Researcher: The target is an HTH lysR-type domain-containing protein from Saccharospirillaceae, with this sequence: MIDLNLYRVFDAVYRERNLTLAGRRLGVSQPAVSNALGRLRSHYNDPLFIRRGREMRPTALAERIVPTVQQALMMLGETLEPGR

The starting minibinder is: SNKEYQALLKKISEKYIKKLEKKEKETKDPDDKSEIKSYIDFGKDMLKKKNYEVAYRHLAKAAKKFGVL

Folding the sequences together gives this model.
């Protein structure tokens, strides 16, 4: 069973396109972000993000799963903010 | 046999990594250079985990994209 916190990391990297900024968004170190991303890469058998210059560019597979991941995280966020 | 097929995929993947490493050194555009490096790193990680089909698939894609078949 995959850890939902890994998907929080995935979303942060997607939004920031940068591992250091993703870590700042989540309040964790960049190595922790990199480790979580590595676990997701092994699960999906896909790089999910490819470095291009200073930016982490999502792969086609990452783009495909983004809507579902973000919807799931939004629904969990609604349980923490009642009435929204 | 399946072992022979896996050994072939491993050897092809290692060959592509060497070609991509040479291409990465020759590449001056920092965007392309970092992209090639990302595929090399992912391919090496998959080889370490003995996931030879995944290594081959992504390394072959990179080799085609960067003209080092």
């Amino acid at each position: 069973m995959i850890d939902l916190n890994l998907y929080r990391v995935f979303d942060a990297v997607y939004r920031e396109r940068n591992l250091t900024l993703a870590g700042r968004r989540l309040g964790v170190s960049q190595p922790a972000v990199s480790n979580a991303l590595g676990r997701l890469r092994s699960h999906y058998n896909d790089p999910l993000f490819i470095r291009r210059g200073r930016e982490m560019r999502p792969t086609a597979l990452a783009e495909r799963i983004v809507p579902t991941v973000q919807q799931a995280l939004m629904m969990l966020g609604e349980t923490l903010e009642p009435g929204r | 046999s399946n072992k022979e097929y896996q050994a072939l995929l491993k050897k092809i993947s290692e060959k592509y990594i060497k070609k991509l490493e040479k291409k990465e050194k020759e590449t001056k555009d920092p965007d392309d250079k970092s992209e090639i490096k990302s595929y090399i790193d992912f391919g090496k990680d998959m080889l370490k985990k003995k996931n030879y089909e995944v290594a081959y698939r992504h390394l072959a894609k990179a080799a085609k994209k960067f003209g080092v078949l």

Modeller: Every structure and binding effect here is computed rather than measured.

Researcher: Is predicted binding better after D31H+S38Q, or not?

Modeller: No, it's far worse. Both positions lie in the binder's second helix, where Asp31 rests against target Arg52, while Ser38 touches target Ile50 and hydrogen-bonds to the backbone of target Arg51. The mutant has no reliable bound pose, and neither replacement can be blamed alone. The starting design remains the current lead.

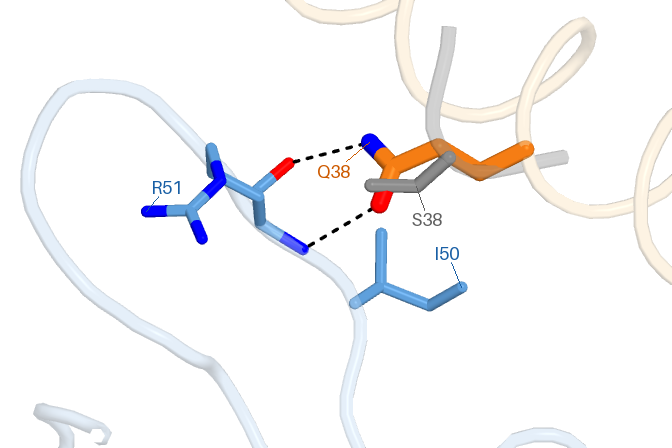
S38Q beside target Ile50 and Arg51, with the old side chain gray, the new one orange and target residues blue. Only one of the repeated predictions is pictured each time, with dashes for its possible hydrogen bonds; a bond that most other predictions lack is treated as absent in the text.

Researcher: How does K49E alter the interaction?

Modeller: The predicted interaction is enhanced. Binder Lys49, in the second helix, hydrogen-bonds to target Ser42, and so does the new glutamate, so the contacts don't explain the gain. A negative charge may simply suit this arginine-rich surface better. K49E is carried forward.

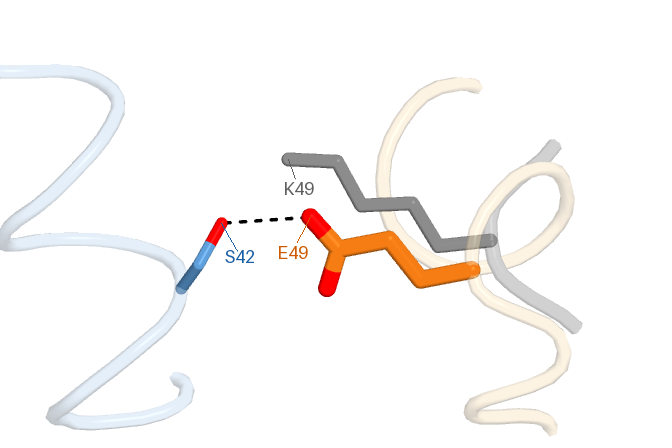
K49E beside target Ser42.

Researcher: Does S34Q+V54N make it bind better?

Modeller: No, it's predicted to bind far worse. Binder Ser34, in the second helix, nestles against target Arg51 and hydrogen-bonds to the target backbone at Arg51 and Gly53. Binder Val54, in the third helix, leans on target Asn45. The mutant can't be placed with confidence; extra length at 34 or added polarity at 54 could be responsible. Neither is kept.

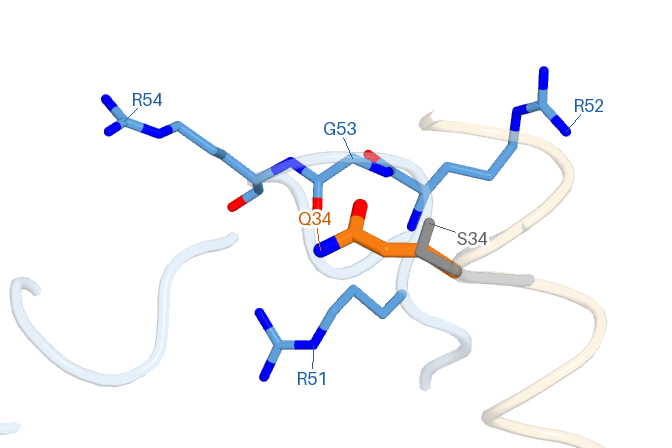
S34Q laid onto the earlier design's pose, with target Arg51, Arg52, Gly53 and Arg54.

Researcher: Categorise S34T: affinity-enhancing, affinity-reducing or affinity-neutral.

Modeller: Strongly affinity-reducing in the prediction, so it is dropped. Threonine retains a hydroxyl like the one binder Ser34 offers the target backbone, yet no dependable complex emerges. Its extra methyl group may not fit where the target's strand turns into a loop.

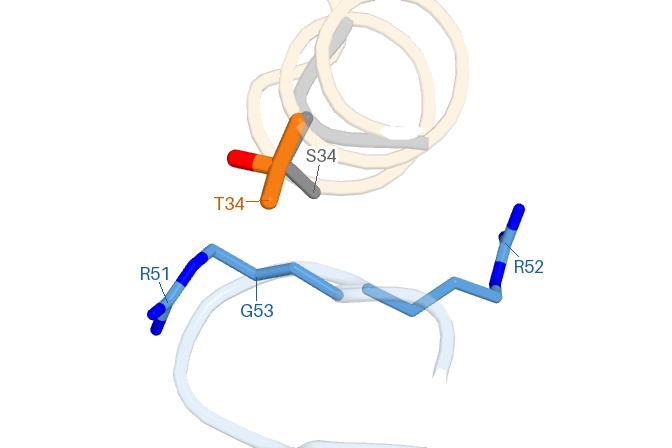
S34T laid onto the earlier design's pose, with target Arg51, Arg52 and Gly53.

Researcher: What does S34A do to affinity?

Modeller: It sharply reduces predicted affinity, and the bound arrangement becomes uncertain. Alanine should fit wherever serine does, but has no hydroxyl for the backbone of target Arg51 and Gly53. Together with threonine, this suggests the position needs both compactness and hydrogen bonding. Serine stays.

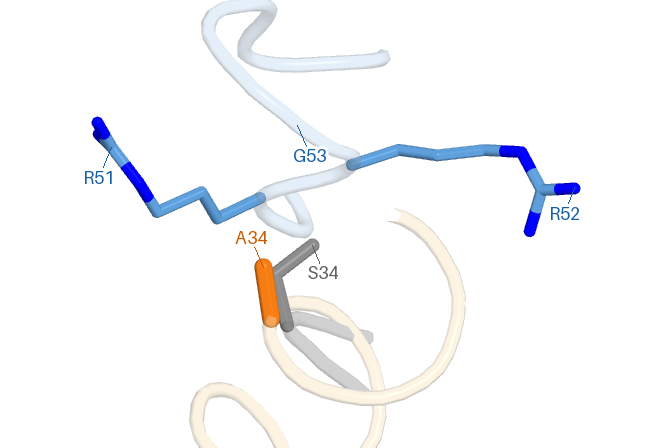
S34A beside target Arg51, Arg52 and Gly53.

Researcher: I need a binder at least as good as the current lead. Does S34Y clear that bar?

Modeller: No, it's predicted to fall far short and is set aside. There is no trustworthy pose to inspect, but tyrosine carries its hydroxyl beyond a large ring, probably much too far out to reproduce the short reach from binder Ser34 to the target backbone.

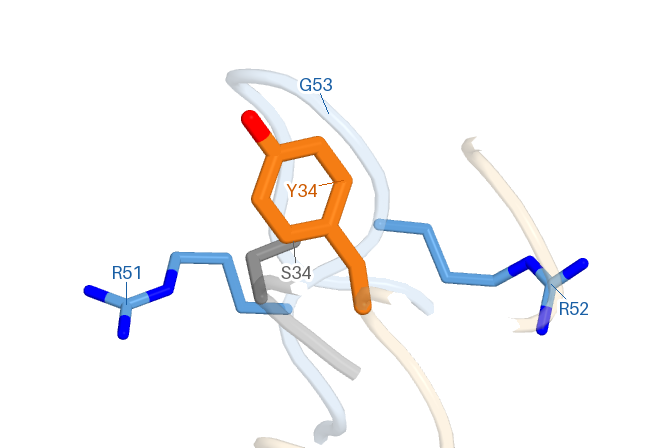
S34Y beside target Arg51, Arg52 and Gly53.

Researcher: Is binding better after F42Y+E49L, or not?

Modeller: No, modelled binding is much worse. Binder Phe42, in the second helix, lies against target Arg41, Asp46 and Pro47. Tyrosine adds a hydroxyl that may be hard to accommodate there, while leucine at 49 can't make a side-chain hydrogen bond to target Ser42. The pose is uncertain and the two effects can't be separated. Both replacements are dropped.

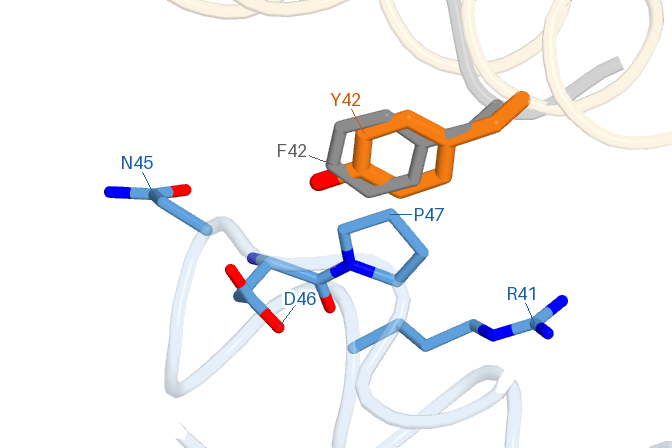
F42Y among target Arg41, Asn45, Asp46 and Pro47.

Researcher: State how E35Q alters the interaction.

Modeller: The computed interaction is greatly diminished. Binder Glu35, in the second helix, forms salt bridges with target Arg52 and Arg57, touches target Ile50 and Arg52, and shares a backbone-to-backbone hydrogen bond with target Arg51. Glutamine is similar in shape but neutral, and gives no convincing complex, which suggests the charge matters. Glutamate stays.

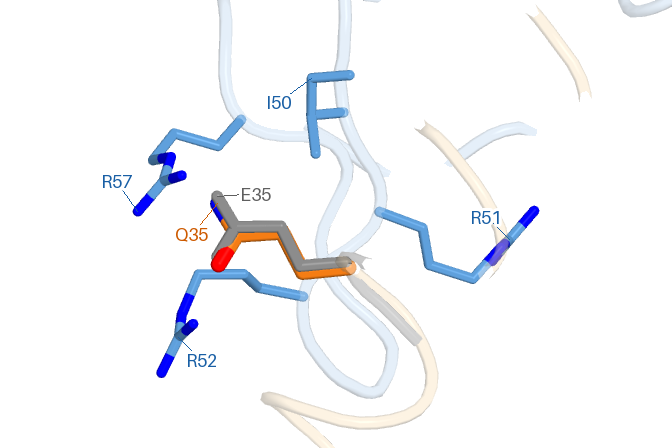
E35Q laid onto the earlier design's pose, with target Ile50, Arg51, Arg52 and Arg57.

Researcher: Does S34W make it bind the target better?

Modeller: No, predicted binding drops steeply, leaving the current lead in place. The mutant has no well-defined position on the target. Tryptophan removes the hydroxyl of binder Ser34, and its double ring would probably crowd the target backbone around Arg51 and Gly53.

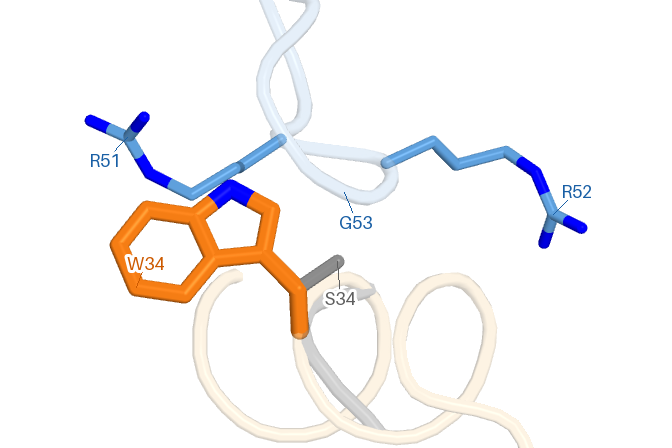
S34W laid onto the earlier design's pose, with target Arg51, Arg52 and Gly53.

Researcher: Is N51Y affinity-enhancing, affinity-reducing or neutral?

Modeller: It's predicted to be heavily affinity-reducing. Binder Asn51 sits in the loop between the second and third helices and hydrogen-bonds to target Asn45. Tyrosine probably can't reproduce the geometry of that small amide, though the mutant's pose is too uncertain to show this. Asparagine is retained.

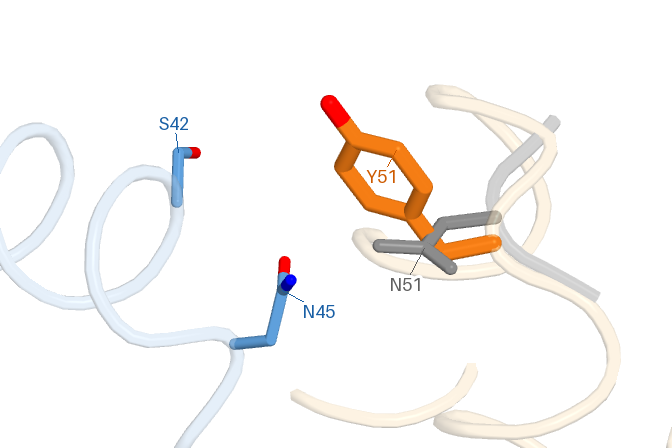
N51Y beside target Ser42 and Asn45.

Researcher: What does D32V+S34F do to affinity?

Modeller: It lowers the expected affinity greatly, and both are discarded. Valine can't preserve the salt bridge between binder Asp32, in the second helix, and target Arg52, and phenylalanine puts a bulky ring in place of binder Ser34. No reliable complex results. Since other aromatics at 34 do so poorly alone, this says little about D32V itself.

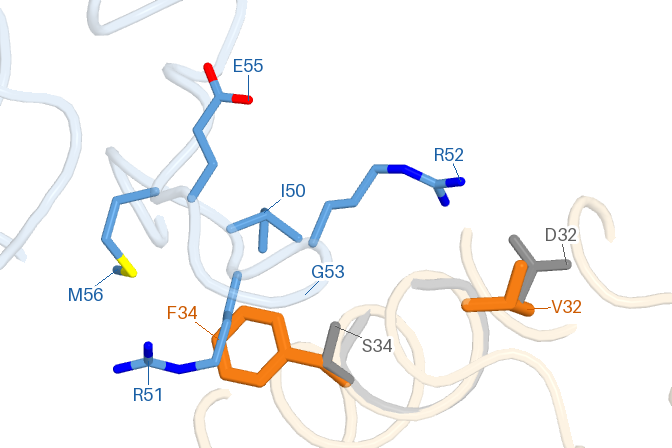
D32V+S34F laid onto the earlier design's pose, with target residues including Ile50, Arg51, Arg52 and Gly53.

Researcher: Is F42L at least as good as the current lead?

Modeller: No, it falls far short in the prediction, with no settled pose. Leucine is still hydrophobic, so greasiness alone seems insufficient. The broad, flat ring of binder Phe42 may cover target Arg41, Asp46 and Pro47 in a way a smaller, branched side chain can't. Phenylalanine stays.

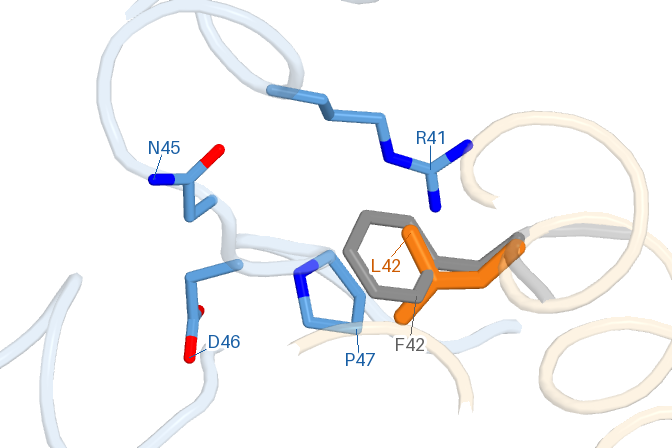
F42L laid onto the earlier design's pose, with target Arg41, Asn45, Asp46 and Pro47.

Researcher: Is binding better after S38T, or not?

Modeller: Better, yes, according to the prediction. Like serine, binder Thr38 touches target Ile50 and hydrogen-bonds to the backbone of target Arg51. The partners are unchanged, so the reason is uncertain, but the added methyl may fit more snugly against the hydrophobic isoleucine. S38T joins K49E in the current lead.

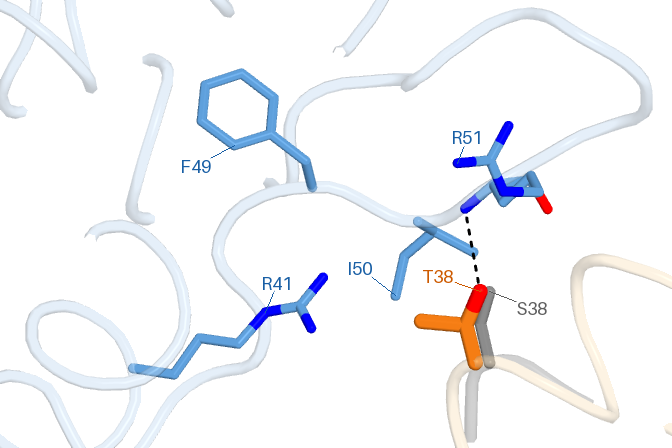
S38T with target Arg41, Phe49, Ile50 and Arg51.

Researcher: How does E35Y+N51V alter the interaction?

Modeller: The modelled interaction is severely diminished, and neither is kept. Tyrosine removes the charge that pairs binder Glu35 with target Arg52 and Arg57, while valine removes the amide that binder Asn51 offers target Asn45. Either loss could explain why the mutant can't be placed reliably.

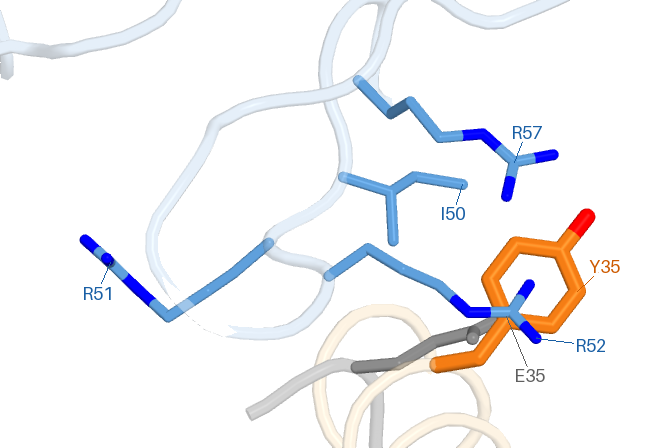
E35Y with target Ile50, Arg51, Arg52 and Arg57.

Researcher: Does I12L+H58W make it bind better?

Modeller: Yes, predicted binding goes up. Binder His58, in the third helix, hydrogen-bonds to the backbone of target Asn45 and touches target Asp46. Tryptophan instead lies against target Pro47 and Thr59, and aromatic rings often sit well on proline. Binder position 12, in the first helix, makes no consistent target contact before or after. That makes H58W the likelier contributor, but no mutant isolates it. Both are carried forward.

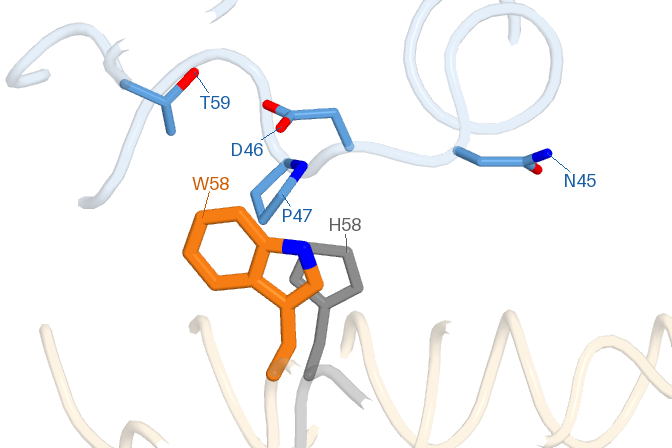
H58W with target Asn45, Asp46, Pro47 and Thr59.

Researcher: How would you categorise the effect of D45Q+V54T on affinity?

Modeller: Affinity-enhancing, as computed. Binder Asp45, in the second helix, has no lasting target contact, whereas the longer glutamine hydrogen-bonds to target Ser42 and the backbone of target Gly38. Its amide can donate hydrogen bonds, which a charged aspartate side chain can't. Binder Thr54 rests on target Asn45 as the similarly shaped valine does. The new bonds are a plausible reason, but the gain belongs to the pair, and both are kept.

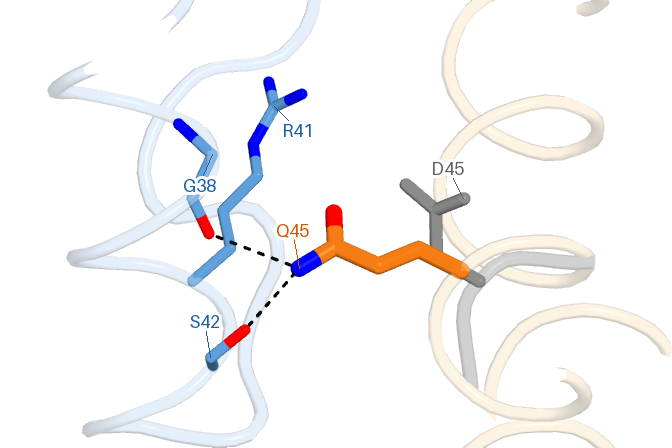
D45Q with target Gly38, Arg41 and Ser42.

Researcher: What does P30Y+S34E do to affinity?

Modeller: It greatly reduces predicted affinity. Binder position 30, in the second helix, only grazes target Gly53 as either residue. Binder Glu34 still touches target Arg51 and gains a salt bridge to it, but serine's hydrogen bonds to the target backbone disappear. Nearby, binder Asp31 gains contact with target Gly53, and binder Glu35 loses its packing against target Arg52. A salt bridge appears a poor substitute for those backbone bonds, although P30Y may contribute too. Neither is adopted.

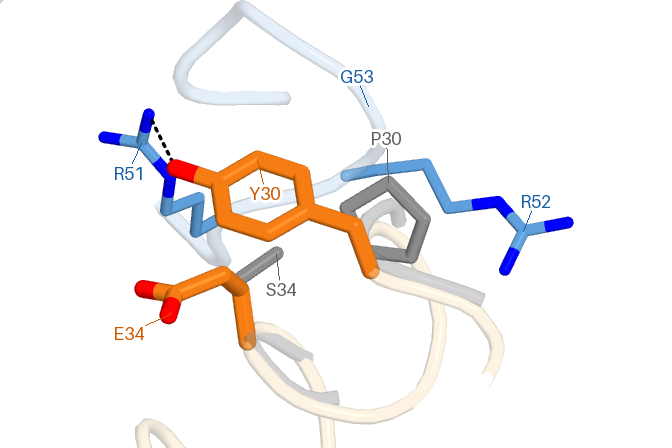
P30Y+S34E with target Arg51, Arg52 and Gly53.

Researcher: Which design is best overall?

Modeller: The one carrying I12L+S38T+D45Q+K49E+V54T+H58W, which has a confidently modelled interface and is predicted to bind far better than the start. Its sequence is: SNKEYQALLKKLSEKYIKKLEKKEKETKDPDDKSEIKTYIDFGKQMLKEKNYETAYRWLAKAAKKFGVL

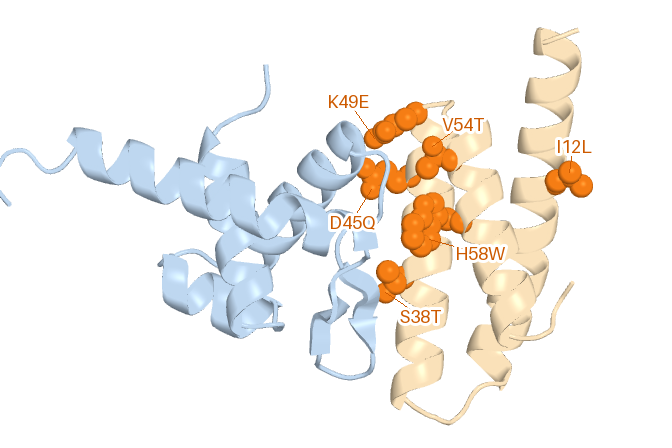
The whole final complex, with the target pale blue, the binder pale orange and side chains that differ from the start as orange spheres.

Researcher: What does this target want from a binder?

Modeller: The predictions favor a helix lying along the target's strand and turn from Ile50 to Gly53, offering small hydroxyl side chains to its backbone. That means serine at binder position 34 and threonine at 38; the same added methyl that helps at 38 is harmful at 34. Acidic binder Asp32 and Glu35 pair with target Arg52, with the evidence for charge clearest at 35. Binder Asp31 also meets target Arg52 and Gly53, and binder Tyr39, never varied, rests on target Ile50.

Along the target from Gly38 to Pro47, they favor aromatic packing alongside polar contacts. Binder Phe42 and Trp58 both meet target Pro47, binder Gln45 and Glu49 hydrogen-bond to target Ser42, and binder Asn51 and Thr54 engage target Asn45. Support for binder Gln45, Thr54 and Trp58 comes only from paired replacements.

The predictions argue against neutralising binder Glu35, trading the ring at 42 for leucine, putting tyrosine at 51 and, most consistently, enlarging binder Ser34 or removing its hydroxyl.